# A nanobody against a Desulfotignum Nif-specific regulatory protein

Target, a sigma 54-family Nif-specific regulatory protein from Desulfotignum, or possibly one domain of it: MAHQLTSITGIVIPASWDTSGAILGSAIVTFDEDIVTVADTRAGRLLLQHLRKTVTVRGTLTTGTGSKTIEVLDFHLSNPGDAA

Starting nanobody (VHH): QVQLVESGGGLVQAGGSLRLSCAASGYTSSIDWMGWYRQAPGKERELVAGILLFVPYTYYADSVKGRFTISRDNAKNTVYLQMNSLKPEDTAVYYCAANSFDYGSWAYWGQGTQVTVSS

Co-folded model of the target and the binder:
């Protein structure tokens, strides 16, 4: 099992909610409209402060059938065109 | 301050269709996300569908994928839930909800509209 860090860039969006409508978790929507769920870790939860913003996230990406999750190591705010 | 007004609920036979509308008013320029929850008697409220207003992203619960479509008008103040191929299991009160990300995770809720699907 190889643990390689992956870097993804995209917009932070909500991905889970409680019954009152409060946002509990986030995902990153990439420029090719792929959706990567952010794992519930301390670093990952900090992305909730950056909803609607573009970030570059470094972490361990896990790909399942029809799903992607990133366990965040770190991130920084970025412009949408930086990766182009 | 955001107010949400739902309409379009009612009684329909299984296999039929309904279209729900949710009109937002007030400080609507701050709304980033709108969606539909439903609650059936004796069950927990669940998120049915959602739409982000700043990127082309929609969400659907597995139970409604392929049957329900969420959309918005060009003014971004009204969202619709087109419900096709309705089943008795879709019977619930449907609530419109909205969030603004600028002030953290705020939630605004409509009063709800009853959808009843007879067999």
């Amino acid at each position: 099992m190889a643990h390689q860090l992956t870097s993804i860039t995209g917009i932070v969006i909500p991905a889970s909610w409680d019954t009152s409508g409060a946002i509990l978790g986030s995902a990153i929507v990439t420029f090719d409209e792929d959706i990567v769920t952010v794992a519930d870790t301390r670093a990952g939860r900090l992305l909730l402060q950056h909803l609607r913003k573009t970030v570059t996230v470094r972490g361990t990406l896990t790909t399942g059938t029809g799903s992607k999750t990133i366990e965040v190591l770190d991130f920084h705010l970025s412009n949408p065109g930086d990766a182009a | 301050q955001v107010q949400l007004v739902e309409s379009g609920g009612g009684l329909v036979q299984a296999g039929g269709s309904l279209r729900l509308s949710c009109a937002a008013s007030g400080y609507t320029s701050s709304i980033d996300w709108m969606g539909w929850y439903r609650q059936a008697p004796g069950k927990e409220r669940e998120l049915v569908a959602g739409i982000l207003l700043f990127v082309p992203y929609t969400y659907y619960a597995d139970s409604v994928k392929g049957r329900f479509t969420i959309s918005r008008d060009n003014a971004k103040n009204t969202v619709y839930l087109q419900m096709n191929s309705l089943k008795p299991e879709d019977t619930a009160v449907y609530y419109c909800a909205a969030n603004s990300f600028d002030y953290g995770s705020w939630a605004y809720w409509g009063q709800g509209t009853q959808v009843t699907v007879s067999s």

The site on the target combines strand residues I11 to A15, W17, V29, E33 and R52 with loop residues D18 to I23 and L51. At the start, the binder's CDR2 lies against the target's I11, I13, P14 and I35, while CDR3 reaches P14, I23, L51 and R52. Binder W33 and L47 meet target W17, and binder D32 and D102 form salt bridges with target R52. Numbering is sequential along each chain and follows no antibody scheme.

Every verdict on binding comes from a computed interface, so neither structures nor outcomes are measured. Each mutant is compared with the parent, meaning the best design so far.

## The target's A22–I23 loop and W17

With S105→N applied to CDR3, predicted binding to the target is enhanced. Serine only grazes target A22, whereas asparagine rests against A22 and I23 and hydrogen-bonds to the I23 backbone. Its longer reach and amide group plausibly suit a loop with exposed backbone. Binder E44 also gains contact with target T19. This mutant becomes the parent.

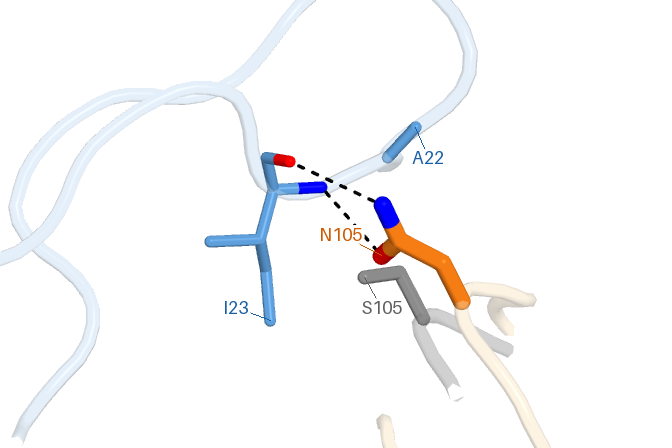
S105→N beside target A22 and I23, with the old side chain in gray, the new one in orange and target residues in blue. Only one of the repeated predictions is pictured each time, with dashes for its possible hydrogen bonds; the text goes by what most predictions agree on, which may be fewer bonds.

Next to the parent, the Y59→F mutant in CDR2 is predicted to bind about equally well. Either ring lies against target W17, so the hydroxyl appears to add little in this parent. Binder Y37 gains a hydrogen bond to the target's D18 backbone, while binder E44 leaves T19. Y59 stays.

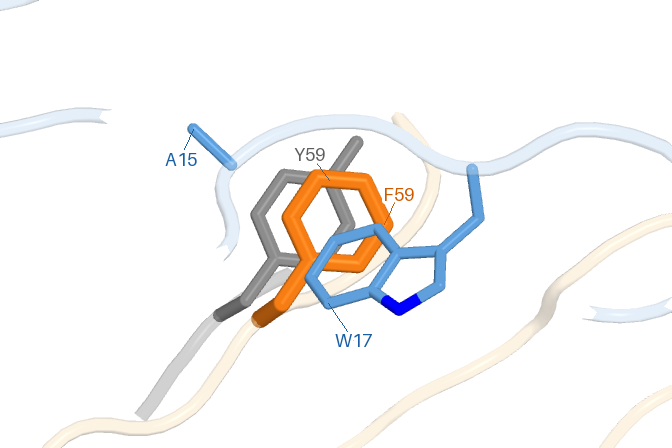
Y59→F with target A15 and W17.

N105→G probably leaves the binder holding the target less tightly, going by the prediction. Glycine merely brushes target G21, giving up the A22 and I23 contacts and the backbone hydrogen bond. This suggests that the asparagine side chain itself is useful, and it is retained.

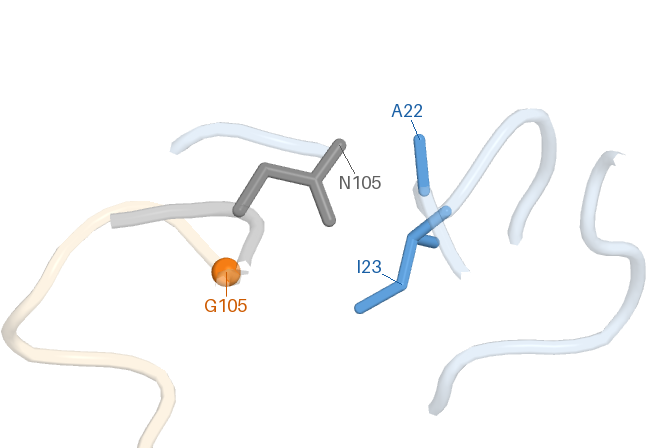
N105→G with target A22 and I23.

## The hydrophobic strand and the patch beside R52

Relative to the parent, Y57→V in CDR2 is predicted to favor complex formation strongly. In this parent the tyrosine contacts target I35, while valine reaches both I13 and I35. Binder Y59 also gains a hydrogen bond to the target's P14 backbone and contact with A15. A compact hydrophobic residue may let CDR2 settle more snugly against the strand. The parent now carries Y57→V/S105→N.

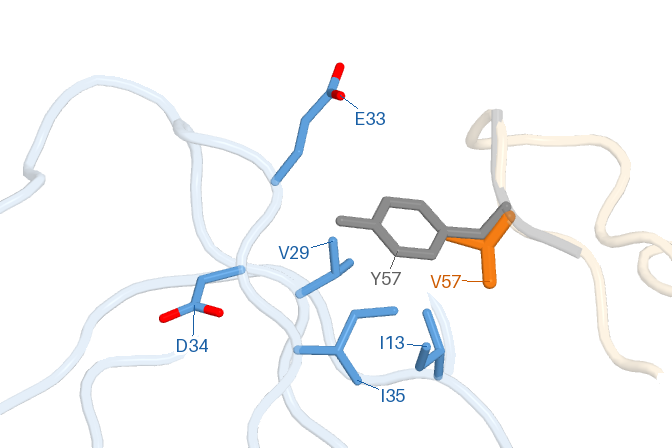
Y57→V with target I13, V29, E33, D34 and I35.

With F54→D applied to CDR2, expected binding falls sharply. The phenylalanine covers target I11, I13 and R52, but the mutant cannot be placed on the target reliably. Although aspartate could in principle pair with arginine, it is probably a poor substitute for a ring against the isoleucines. F54 stays.

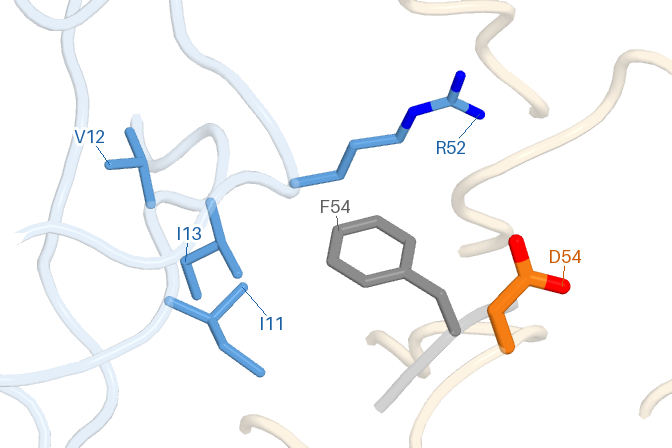
F54→D with target I11, V12, I13 and R52.

The V55→I mutant is modelled as binding about as well as the parent. Valine only skims target I11 and I13, and isoleucine adds an equally faint touch on V29. Binder F54 loses target I13, binder V57 loses I35, and binder Y59 loses its hydrogen bond to P14, all without a clear cost. Position 55 looks peripheral, and valine is kept.

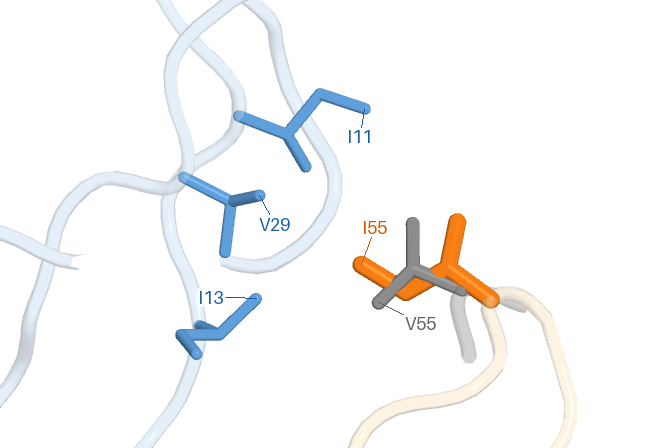
V55→I with target I11, I13 and V29.

F101→L in CDR3 probably leaves the binder much less tightly bound, according to the model. Phenylalanine spans target P14, I23, L51 and R52, while leucine retains only L51 and R52. Binder W109 also loses its hydrogen bond to the target's S20 backbone. Hydrophobicity alone seems insufficient where a broad ring bridges the patch, so F101 remains.

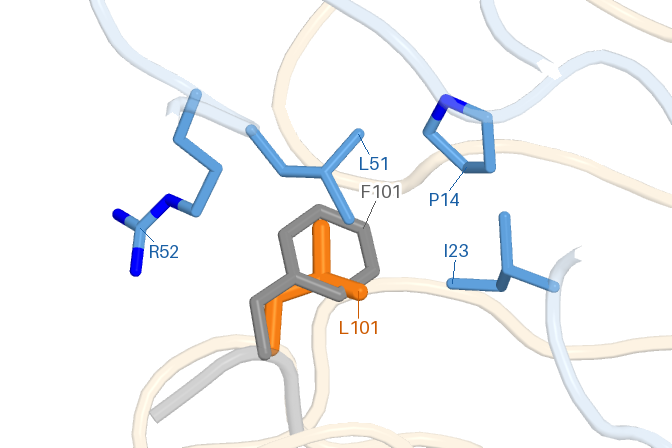
F101→L with target P14, I23, L51 and R52.

Relative to the parent, V57→I seems to disfavor the predicted complex. Isoleucine keeps target I35 but loses I13, while binder Y59 leaves target A15 and binder F101 leaves target R52. Taken with the tyrosine result, this suggests that side chains larger than valine fit less well here. V57 stays.

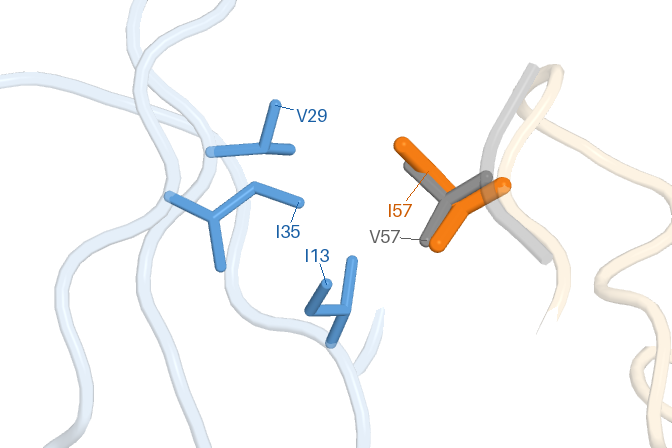
V57→I with target I13, V29 and I35.

With F54→E applied, predicted binding is greatly reduced. As with aspartate, no trustworthy binding arrangement emerges, so there are no new contacts to interpret. A longer acidic side chain apparently still cannot replace the ring against target I11, I13 and R52. The parent is unchanged.

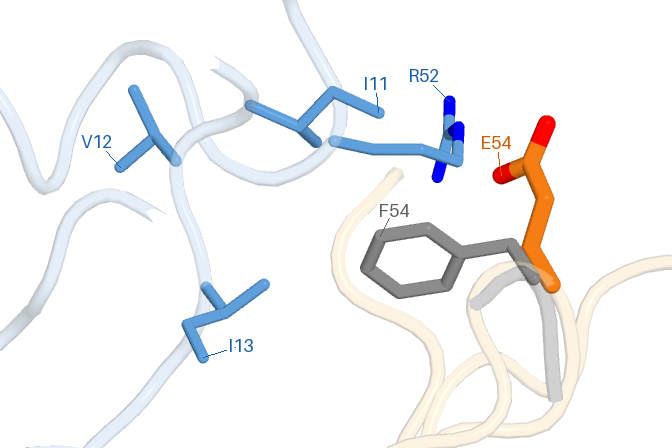
F54→E with target I11, V12, I13 and R52, the mutant laid onto the parent's pose.

## The S20–I23 loop and the surface around W17

Next to the parent, the N105→S reversion is predicted to bind far worse. Serine touches target A22 but loses I23 and its backbone hydrogen bond, and binder V57 loses target I35. The gap between serine and asparagine is wider now that V57 is present, which the contacts do not fully explain. N105 is kept.

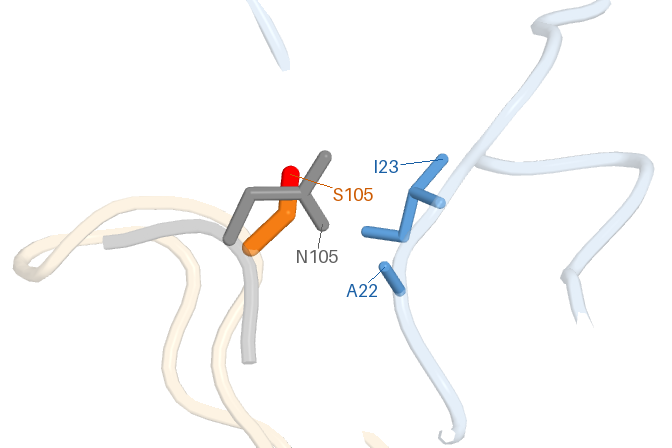
N105→S with target A22 and I23.

W33→F in CDR1 probably tightens binding, as computed. Both rings lie against target W17, and the only other change is that binder Y59 loses target A15. The smaller ring may fit more comfortably, but the contacts do not account for the gain. The mutation is carried forward, making the parent W33→F/Y57→V/S105→N.

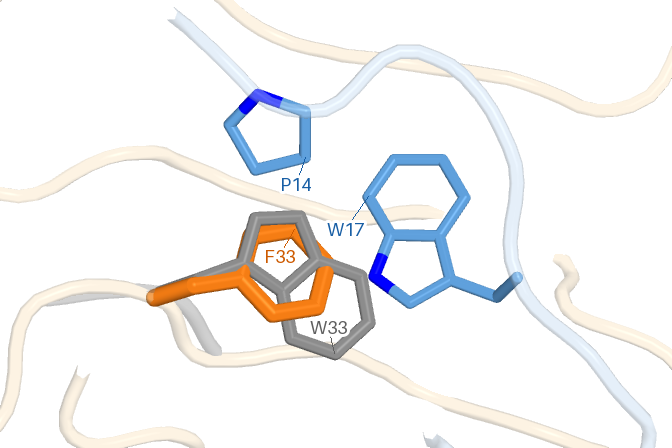
W33→F with target P14 and W17.

Relative to this parent, A107→V in CDR3 is expected to disfavor complex formation. Alanine sits closely against target G21, whereas valine makes only glancing contact. Binder Y37 picks up G21, but binder N99 loses its hydrogen bond to the G21 backbone, binder F101 loses target R52 and binder N105 loses target A22. The branched side chain may push CDR3 off the loop. Alanine stays.

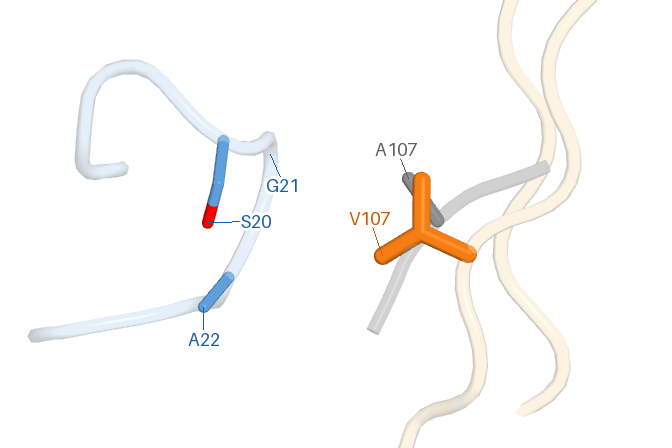
A107→V with target S20, G21 and A22.

With T58→R applied to CDR2, predicted binding is essentially maintained. Neither residue makes lasting contact with the target, which likely explains why the added length and charge matter so little. The mutation is not adopted.

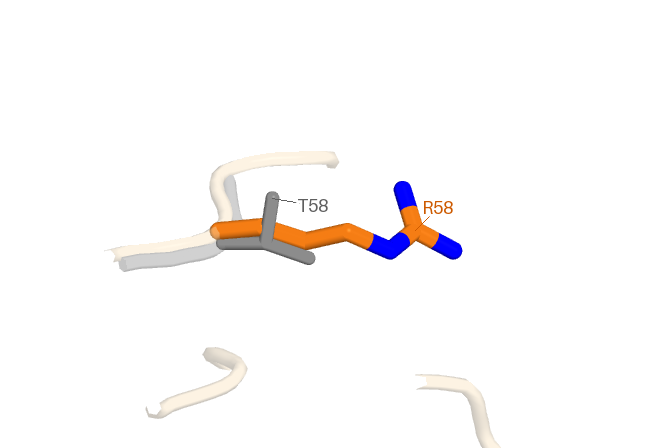
T58→R, with no target residue near enough to be drawn.

The Y59→W mutant is predicted to bind far worse than the parent. Tyrosine now lies against target P14 and W17 and hydrogen-bonds to the P14 backbone, while tryptophan keeps only W17. Binder E44 loses target T19, binder N99 its bond to G21, and binder F101 its contact with I23. Since phenylalanine was tolerated in an earlier parent, bulk may matter as much as the missing hydroxyl. Y59 remains.

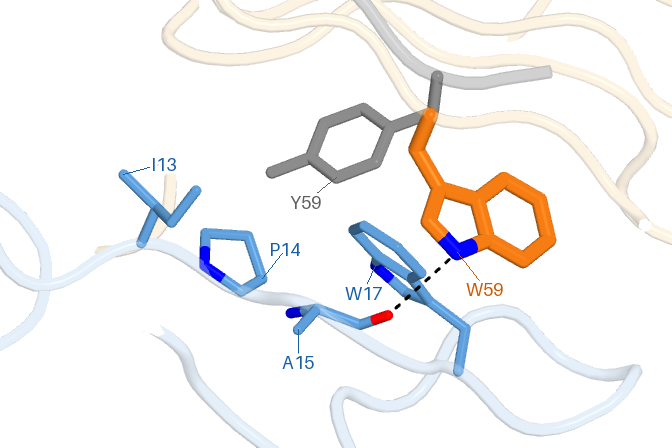
Y59→W with target I13, P14, A15 and W17.

F33→E probably loosens modelled binding a great deal. Glutamate only brushes target P14 and W17, in place of the ring's firm contact with W17. Binder Y59 loses its packing against P14, and binder N105 loses target A22 and the I23 hydrogen bond. A carboxylate seems ill suited to this nonpolar surface, and F33 is retained.

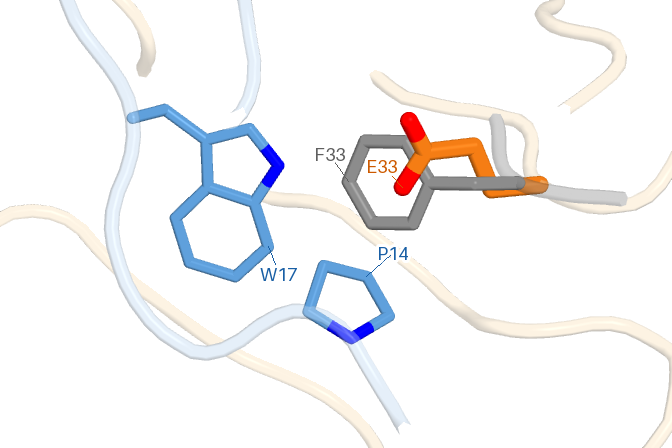
Binder F33→E with target P14 and W17.

Relative to the parent, F33→D is predicted to disfavor complex formation strongly. The shorter acid keeps no consistent contact with the target. Binder V55 gains target I11, but binder E44 leaves T19 and binder Y59 loses both its packing and its hydrogen bond at P14. Together, the residues tried at position 33 suggest that target W17 prefers an aromatic partner. F33 stays.

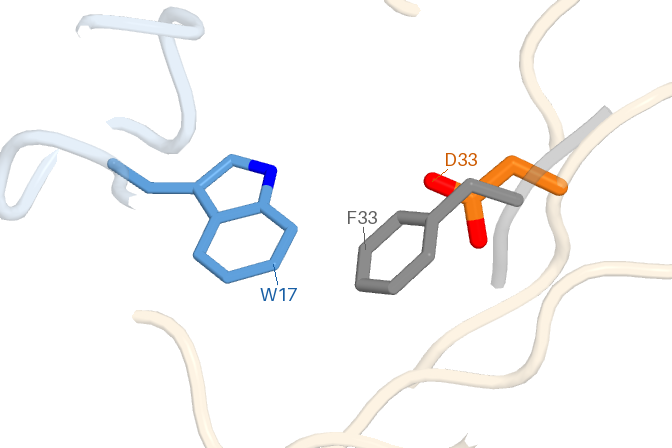
Binder F33→D with target W17.

## Around R52 and I23

With D32→G applied to CDR1, computed binding is roughly unchanged. The contact and salt bridge with target R52 disappear, and glycine offers no direct replacement. Binder N99, however, gains a hydrogen bond to target W17 and contact with I23. Either the salt bridge contributes little or these gains offset its loss. The parent keeps D32.

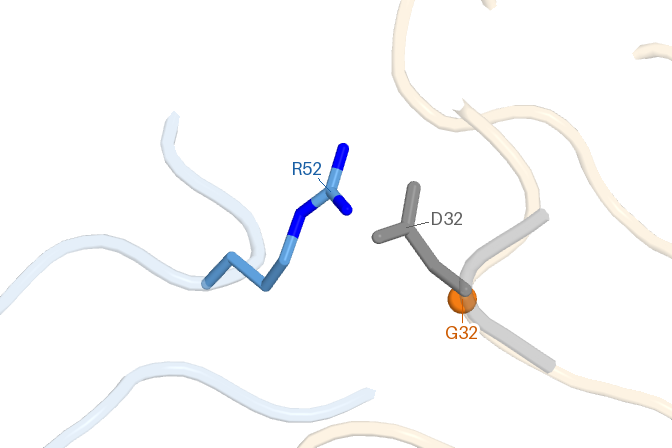
D32→G with target R52.

Next to the parent, the N105→Y mutant is expected to bind much worse. Tyrosine reaches target I23 but loses A22 and the backbone hydrogen bond. Binder V55 gains target V29, yet the binder's N99, A107 and W109 lose their bonds or packing at target S20 and G21. The ring is probably too large for this loop, just as glycine and serine seem too small. N105 stays.

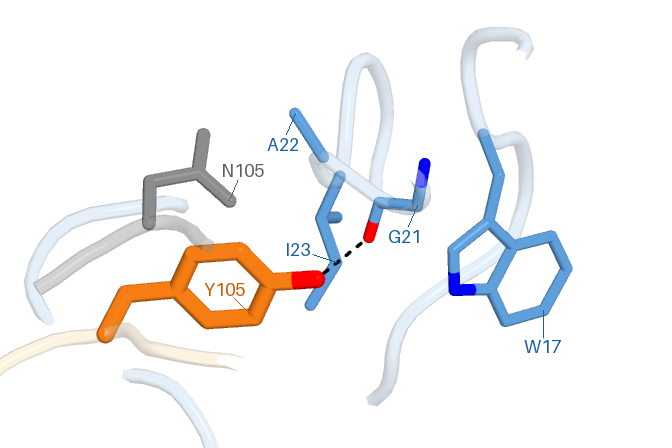
N105→Y with target W17, G21, A22 and I23.

F101→E probably leaves the binder far less tightly bound, judging by the prediction. Glutamate holds none of the ring's contacts with target P14, I23, L51 and R52. The salt bridge from binder D102 to R52 goes too, as do binder N105's packing against I23 and binder W109's bond to S20. Like leucine, glutamate apparently cannot span the patch, and its charge likely adds a burial cost. F101 is kept.

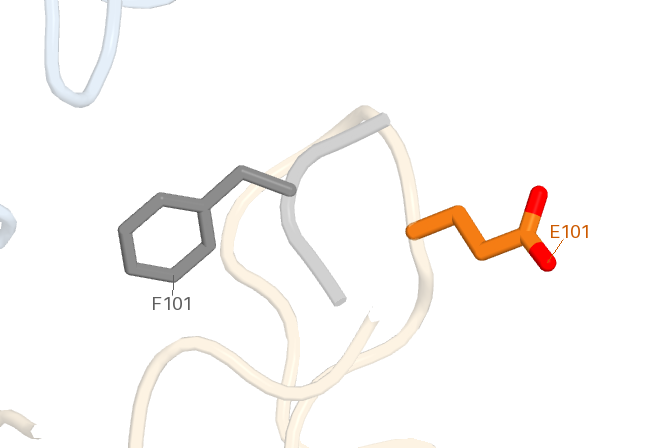
F101→E, with the parent laid onto the mutant's pose and no target residue near enough to be drawn.

## What this target wants from a binder

The best design overall is W33→F/Y57→V/S105→N, which has a confidently modelled interface and is predicted to bind far better than the starting nanobody.

Its sequence: QVQLVESGGGLVQAGGSLRLSCAASGYTSSIDFMGWYRQAPGKERELVAGILLFVPVTYYADSVKGRFTISRDNAKNTVYLQMNSLKPEDTAVYYCAANSFDYGNWAYWGQGTQVTVSS

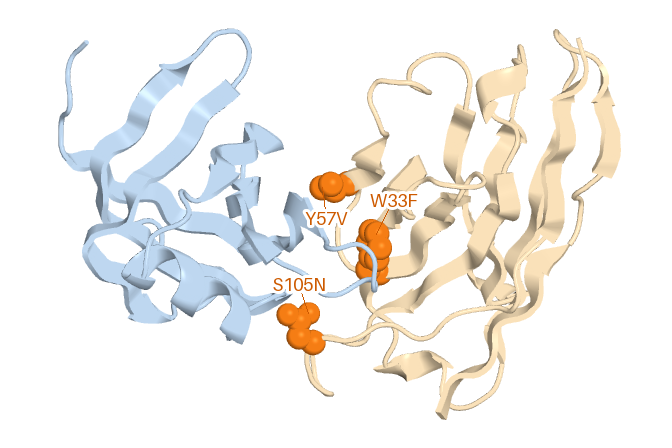
The whole final complex, with the target in pale blue, the binder in pale orange and side chains that differ from the start as orange spheres.

The predictions favor aromatic rings on the target's hydrophobic surfaces. Binder F54 covers target I11, I13 and R52, and binder F101 bridges target P14, I23, L51 and R52. Against target W17, binder position 33 does best with phenylalanine, ahead of tryptophan. Binder Y59 meets both W17 and P14, and phenylalanine there was tested only before V57 was introduced.

Elsewhere the predictions favor a close match in size. Valine at binder position 57 suits target I13 better than tyrosine or isoleucine. Along the target's S20–I23 loop, the binder benefits from asparagine at 105 and a small alanine at 107, with N99, N105 and W109 hydrogen-bonding to the loop's backbone. Binder positions 32, 55 and 58 each tolerate the one substitution tried, without gain.

The predictions argue against acids at binder positions 33, 54 and 101, even where target R52 is close by. They also disfavor leucine at 101, glycine or serine at 105, and added bulk at 57, 59, 105 and 107.